# A nanobody against ATP synthase subunit delta

The target is ATP synthase subunit delta from Lentisphaera, or possibly one domain of it.

Target sequence: MLTSKAAKRYAKAFFSLAQDKGKLDEVRADFNALAELAAQSEELTTFLSSPLVAQDKRLELLKSLFEGKIGATAMSFVTFLNQKDRTPVLAEVCEYFEVFCNEAANVQLVTITSAQELSETQVKAIEVKLEAKLNKTIKASTELDASLLGGFKIAIGDQVIDHSITAQLNSLKQSIVNA

Starting nanobody, numbered sequentially: QVQLQESGGGLVQAGGSLRLSCAASGGTSSLRALAWFRQAPGKAREFAAGIRRGDGITDYEDSVKGRFTISRDNAKNTMYLQMNSLKPEDTAVYYCAASTSGLLDAEYFTQFKQYWGKGTQVTVSS

Computed backbone of the complex, before any changes:
């Protein structure tokens, strides 16, 4: 909880600074790459969290890994986290940064799960309806789940809208049982 | 395709215990965090507990802290929720959730691509 609050505060500050410098897109791309690398590498994750590595040695290794590969602004943010001994939350900072970028662009991520692959036209129709209802730009991703039998589910934040045939049959079943 | 399957729900007396399981299958390599959400009748779905796959860091909603313990078995791609000292207020449908993000924050866990199980009913009688 406290570590998550720290990561969020750093990401908000970095977002504000990158925005002021006109560097949001550059830093966003670099931070997404860093988060992906951390997800793929247990070795990097272990290194970032190790109490055995001194701060100045850790900076040398971070520069060896990333200097010249990410932009100067993103590198300065990584250097700052190292100075504050907050490298264990680097991936979280990068992910919060992405969230703040989406919030500033009024983007809502949704996941549409369906029994059969939805056409681009069907996905767009759902996006348009959600955009009108939520007054946000919708970024939909799709997944398949044959157990739905038909229809779809939409996950938006902590809510799920279930228009599947399975859900409709279960609702009817419960009406008959409770009658 | 990521699939999540919950098990272990049921009816239990107040003060009792239950252990929920969530088996993850399909393309699970992209998943960075797993969580349990719950939805009481007439209420919004809320975060209960989460665990990060890479480093095993956990987080808990305040109302369950000290009573619920989340754990994982990465070899089996299975997550568990041990629920002790259950109260009638814990009655809800419990959902297993997974995210491509490592954020466990209740507000932001769902800001990335996410997957949901079908839910398992937990009922705590007084």
């Amino acid at each position: 909880m406290l570590t998550s609050k720290a990561a969020k505060r750093y990401a908000k500050a970095f977002f504000s600074l990158a925005q002021d410098k006109g560097k949001l897109d550059e830093v966003r791309a670099d931070f997404n790459a860093l988060a992906e690398l951390a997800a793929q590498s247990e070795e990097l994750t272990t290194f970032l969290s190790s109490p055995l590595v001194a701060q100045d040695k850790r900076l040398e290794l971070l520069k060896s890994l990333f200097e010249g590969k990410i932009g100067a602004t993103a590198m300065s943010f990584v250097t700052f986290l190292n100075q504050k001994d907050r490298t264990p939350v680097l991936a979280e900072v990068c992910e919060y940064f992405e969230v703040f970028c989406n919030e500033a662009a009024n983007v809502q991520l949704v996941t549409i799960t369906s029994a059969q692959e939805l056409s681009e036209t069907q996905v767009k129709a759902i996006e348009v309806k959600l955009e009108a209802k939520l007054n946000k730009t919708i970024k939909a991703s799709t997944e398949l789940d044959a157990s739905l039998l038909g229809g779809f589910k939409i996950a938006i934040g902590d809510q799920v809208i279930d228009h599947s045939i399975t859900a409709q049959l279960n609702s009817l079943k419960q009406s008959i049982v409770n009658a | 395709q990521v699939q999540l399957q919950e098990s272990g729900g049921g009816l239990v007396q107040a003060g009792g215990s239950l252990r929920l399981s969530c088996a993850a299958s399909g393309g699970t390599s992209s998943l960075r965090a797993l969580a349990w959400f719950r939805q009481a009748p007439g209420k919004a779905r809320e975060f209960a507990a989460g665990i990060r796959r890479g480093d095993g860091i956990t987080d808990y909603e305040d109302s369950v802290k000290g009573r619920f313990t989340i754990s994982r078995d990465n070899a089996k791609n299975t997550m568990y929720l041990q629920m002790n000292s259950l109260k009638p207020e814990d009655t809800a449908v419990y959902y297993c959730a997974a995210s491509t993000s490592g954020l466990l924050d209740a507000e932001y866990f769902t800001q990335f691509k996410q997957y949901w199980g079908k839910g398992t009913q937990v009922t705590v009688s007084s």

All structures and binding effects described here were computed, not measured.

## The helical face around target E95

The first variant carried L103W in the binder's CDR3, where leucine lay against the target's helical residues E92, E95 and Y96. Predicted binding was far weaker, and the starting design remained the incumbent, the best so far. The complex could not be modelled reliably. The site may have room for leucine's compact branch but not for a rigid double ring.

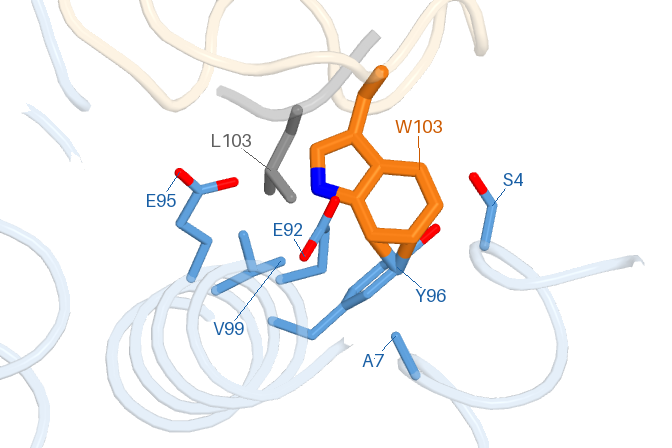
L103W near target E92, E95 and Y96, with the old side chain gray, the new one orange and target residues blue. Here and below, any dashes link polar atoms that lie close in one sampled model; only those that persist from model to model count as bonds in the text.

Next came R32Y in CDR1. The arginine formed a salt bridge with target E95, touched A39 and hydrogen-bonded to the backbone of A35. This variant ranked far below the incumbent. It had no dependable binding geometry, perhaps because tyrosine offers neither arginine's flexible reach nor its positive charge beside an acidic surface.

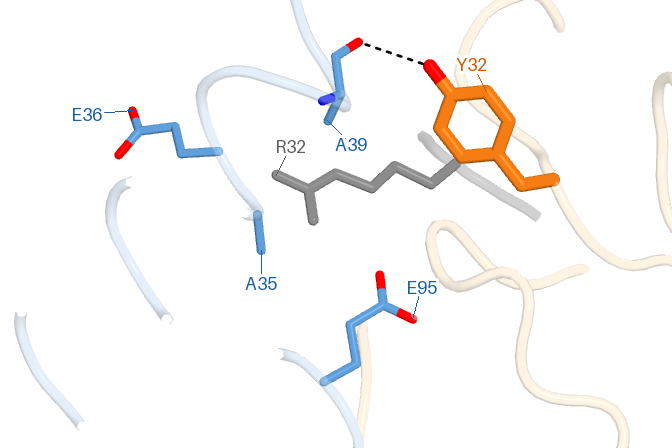
R32Y with target A35, E36, A39 and E95.

S101G and G102L changed adjacent CDR3 residues. S101 hydrogen-bonded to target E95, as did the backbone of G102. The pair outperformed the starting design in silico and was carried forward as the new incumbent. G101 only grazed E95, while L102 kept the backbone bond and rested against A91 and E95. The added nonpolar contact may have outweighed the lost serine bond, though neither edit was tested alone.

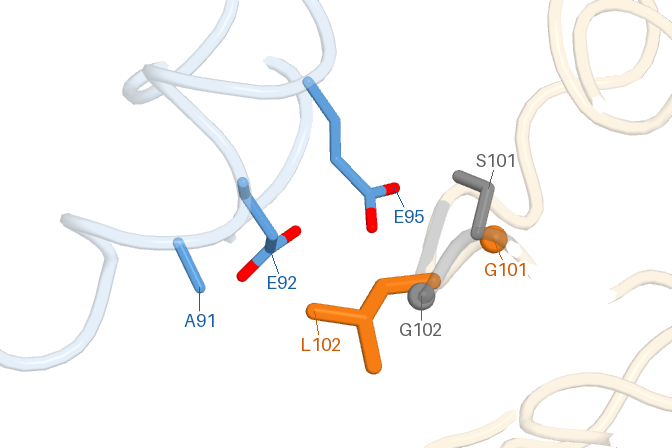
S101G and G102L beside target A91, E92 and E95.

## CDR3 across the helices and strands

Y108F and T110V each removed a hydroxyl from CDR3. Y108 hydrogen-bonded to target K8 and lay against K8, Y96 and V99, while T110 met the target loop at G157 and D158. The variant was expected to be a weaker binder than the incumbent. F108 kept the ring contacts and reached F100 but could not make the hydrogen bond, and V110 had no lasting contact. Either loss could have been responsible.

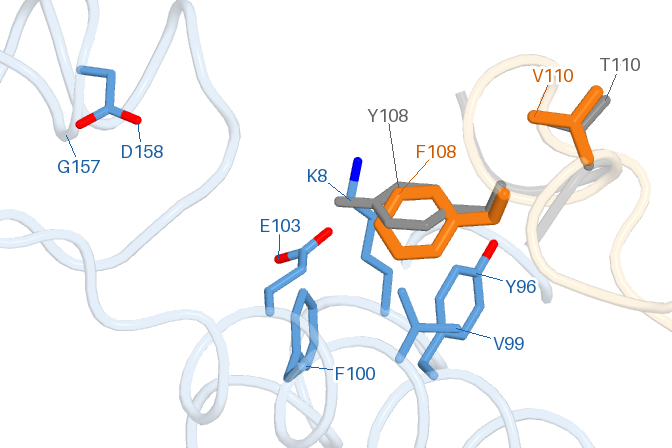
Y108F and T110V with target K8, Y96, V99, F100, G157 and D158.

The following variant combined T110A, at the same G157 and D158 contact, with K113R. Binder K113 leaned on the target strand residue E143 and formed a salt bridge with it. Together the edits were predicted to weaken binding greatly. A110 touched only G157, and R113 kept the salt bridge without the close packing. Preserving charge evidently was not enough, but these modest losses do not fully explain so large a drop.

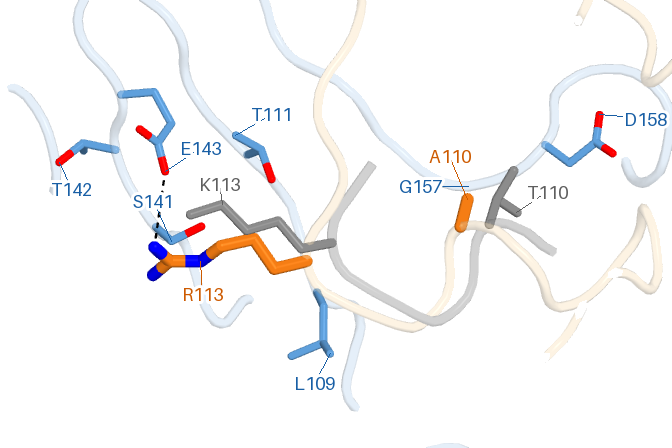
T110A and K113R near target E143, G157 and D158.

F112Y added a hydroxyl to the CDR3 ring that sat on target E95 and V99. It underperformed the incumbent in silico. Y112 held on to E95 but lost V99, and binder Y108 switched its hydrogen bond from target K8 to E103. The more polar ring may have settled less well against the nonpolar valine.

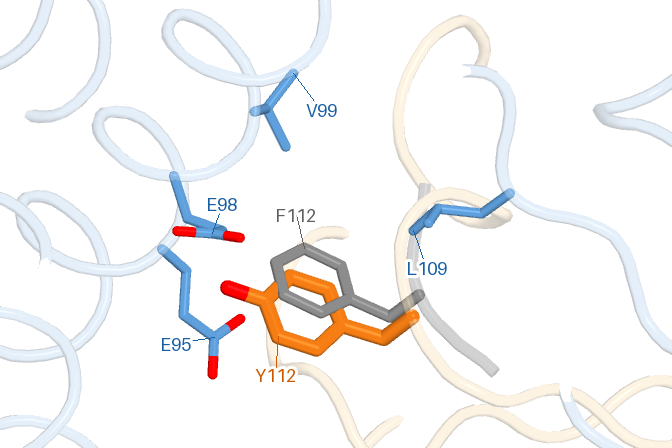
F112Y with target E95, E98, V99 and L109.

Y108L put a branched aliphatic side chain in place of the binder tyrosine that bonded to target K8 and covered Y96 and V99. The variant ranked much lower. Its placement on the target was uncertain, so no new contacts could be trusted. Hydrophobicity alone apparently did not replace the tyrosine's flat ring and hydroxyl.

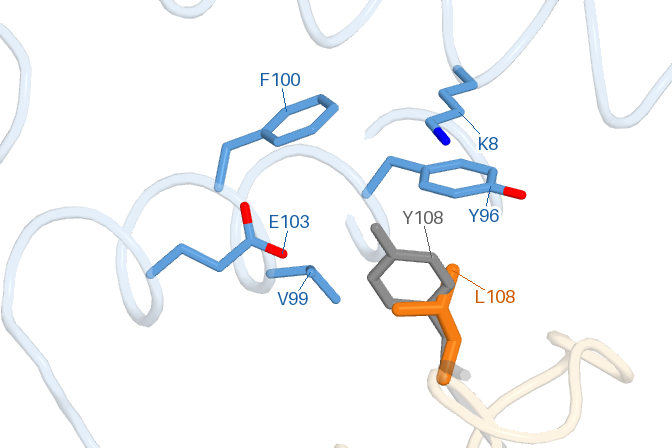
Y108L among target K8, Y96, V99, F100 and E103.

Y108G removed that side chain altogether, and with it the groups that met target K8, Y96 and V99. Predicted binding was far weaker than the incumbent's. No reliable complex emerged. Glycine would leave this patch uncovered and might also loosen the loop.

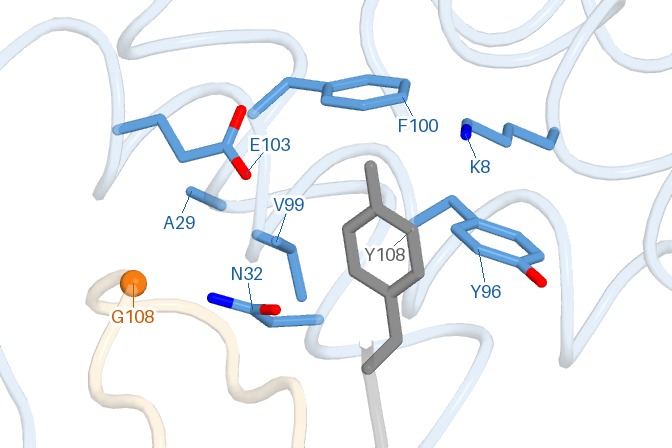
Y108G, laid onto the earlier design's pose, near target K8, Y96, V99 and F100.

G101V and K113Q altered separate parts of CDR3. G101 only brushed target E95, whereas K113 made the salt bridge to E143. This variant was expected to be a much weaker binder. It could not be placed with confidence. Glutamine gives up the charge that complemented E143, and valine might crowd the backbone beside E95, but the two effects could not be separated.

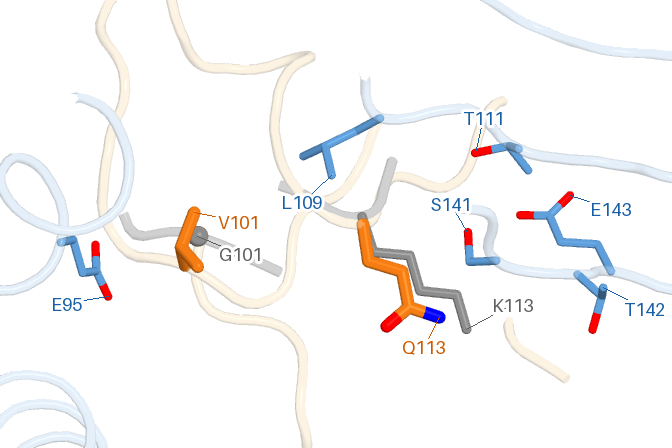
G101V and K113Q with target E95, S141 and E143.

## CDR2 and the CDR3 contacts with both surfaces

D59I replaced a CDR2 aspartate that had no persistent contact with the target. Predicted binding was essentially unchanged, and the incumbent stayed. I59 also made no lasting contact, although binder L102 now touched target E92. A position at the margin of the interface can plausibly trade charge for a nonpolar group at little cost.

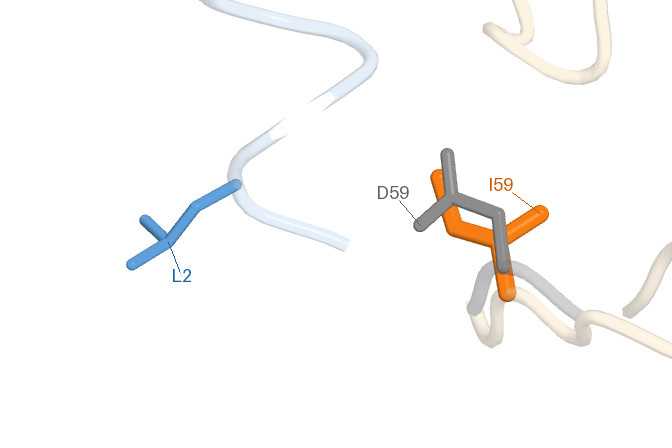
D59I near target L2.

Y108T and F112L replaced two CDR3 aromatics with smaller residues. Y108 engaged target K8, Y96 and V99, and F112 lay on E95 and V99. The pair ranked lower than the incumbent. T108 still touched Y96 and V99 but lost K8, and L112 barely reached its partners. Binder F37 also lost contact with target D158, and binder K113 its packing against E143. Smaller side chains probably covered the helix less fully. The contacts do not explain why this pair suffered less than Y108L alone.

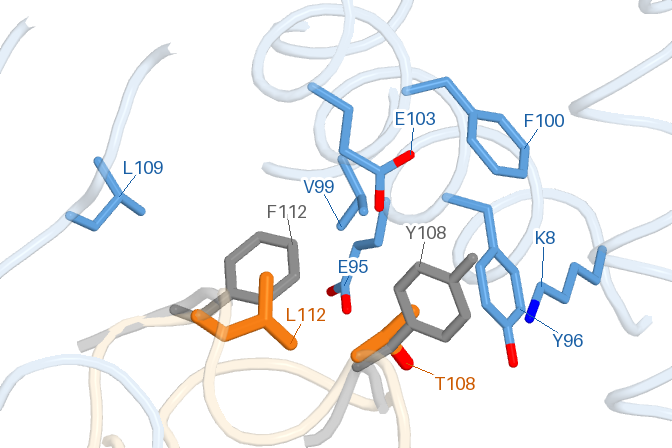
Y108T and F112L with target K8, E95, Y96 and V99.

L103Y was paired with Y115I, both in CDR3. L103 nestled against target E92, E95 and Y96, while Y115 touched and hydrogen-bonded to E143. The variant underperformed by a wide margin in silico. Its bound arrangement was unreliable. As with L103W, an aromatic ring may have been too bulky at 103, but isoleucine's inability to hydrogen-bond through its side chain could also have mattered.

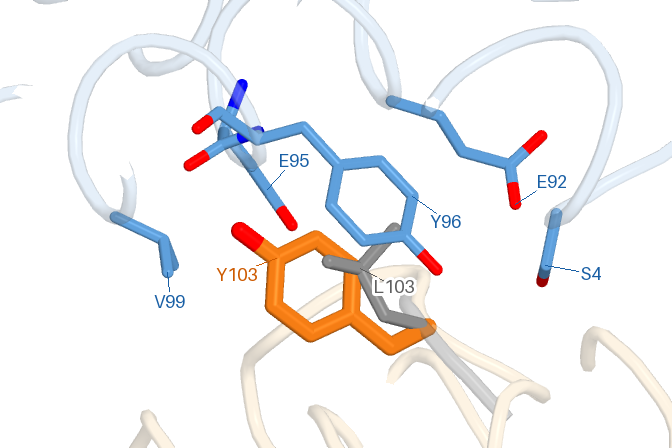
L103Y with target S4, E92, E95, Y96 and V99.

## Binder residues facing target A155, A91 and V99

Q114T shortened a glutamine near the end of CDR3 that rested on A155, in a target strand. The edit was predicted to strengthen binding, and this variant became the incumbent. T114 had no steady partner on the target, so the contacts do not account for the gain. One possibility is that the β-branched residue favored the loop's bound shape.

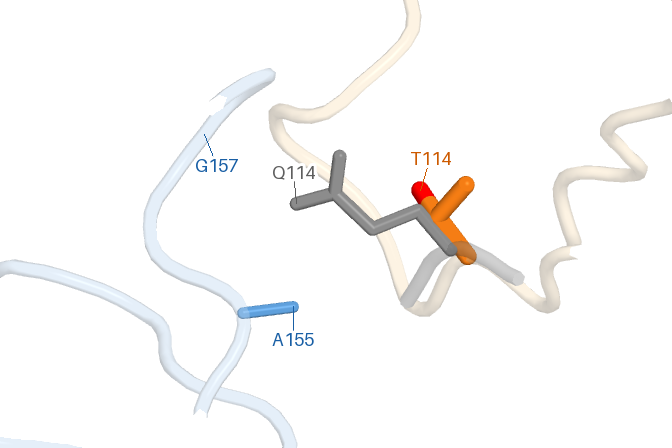
Q114T near target A155 and G157.

D59S and L102E were tried together. In this incumbent, binder D59 touched target M1, while L102 lay against A91 and E95 and hydrogen-bonded to E95 through its backbone. Predicted binding was much weaker. The variant had no trustworthy placement. Glutamate at 102 would bring negative charge close to target E92 and E95 while sacrificing nonpolar contact. Since D59I had been tolerated, L102E was the likelier cause, although it was not isolated.

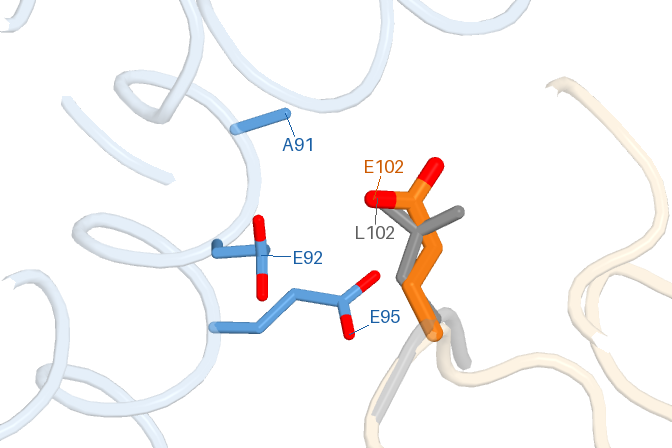
L102E, laid onto the earlier design's pose, beside target A91, E92 and E95.

Q111G removed a CDR3 side chain that leaned on target V99. The variant ranked higher and replaced the incumbent. G111 only skimmed V99 and L109, but contacts shifted elsewhere. Binder D105 and E107 gained salt bridges to target K8, D105 came against Y96, and binder Y108 gave up its hydrogen bond to K8. Glycine may have freed the loop to bring its acidic residues to the lysine.

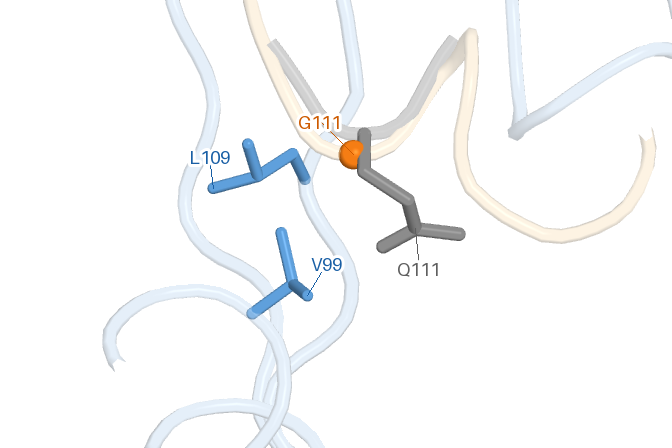
Q111G with target V99 and L109.

## What this target wants from a binder

The best design carried S101G, G102L, Q114T and Q111G. It ranked far higher than the starting nanobody, and its interface was modelled with confidence.

Final sequence: QVQLQESGGGLVQAGGSLRLSCAASGGTSSLRALAWFRQAPGKAREFAAGIRRGDGITDYEDSVKGRFTISRDNAKNTMYLQMNSLKPEDTAVYYCAASTGLLLDAEYFTGFKTYWGKGTQVTVSS

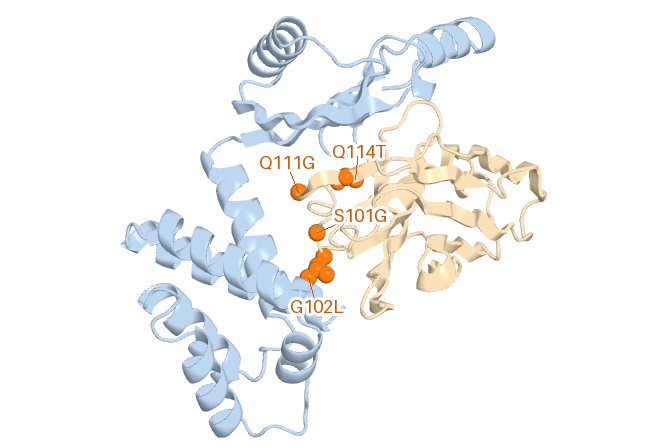
The final complex, with the target pale blue, the binder pale orange and the side chains that differ from the start as orange spheres.

The predictions favor a CDR3 that covers the target's helical face from A91 to F100 with well-fitted, largely nonpolar side chains. That means leucines at binder positions 102 and 103, phenylalanine at 112 against V99, and tyrosine at 108, whose hydroxyl ended up bonded to target E103.

Around this core, the modelled interface pairs opposite charges: binder D105 and E107 with target K8, binder R52 with E92, and binder K113 with E143, which Y115 also touches. Binder T110 and the framework residues R45 and W116 meet the target from G157 to V160. The predictions also favor glycine at 111 and threonine at 114, possibly for loop shape, and glycine at 101 alongside L102. R32 resisted replacement by tyrosine early on, although it was not among the final contacts.

The computed results argue against tryptophan at 103, leucine or glycine at 108, and tyrosine at 112. With less certainty, because the edits came in pairs, they also discourage tyrosine at 103, negative charge at 102, valine at 101, and replacing T110, K113 or Y115.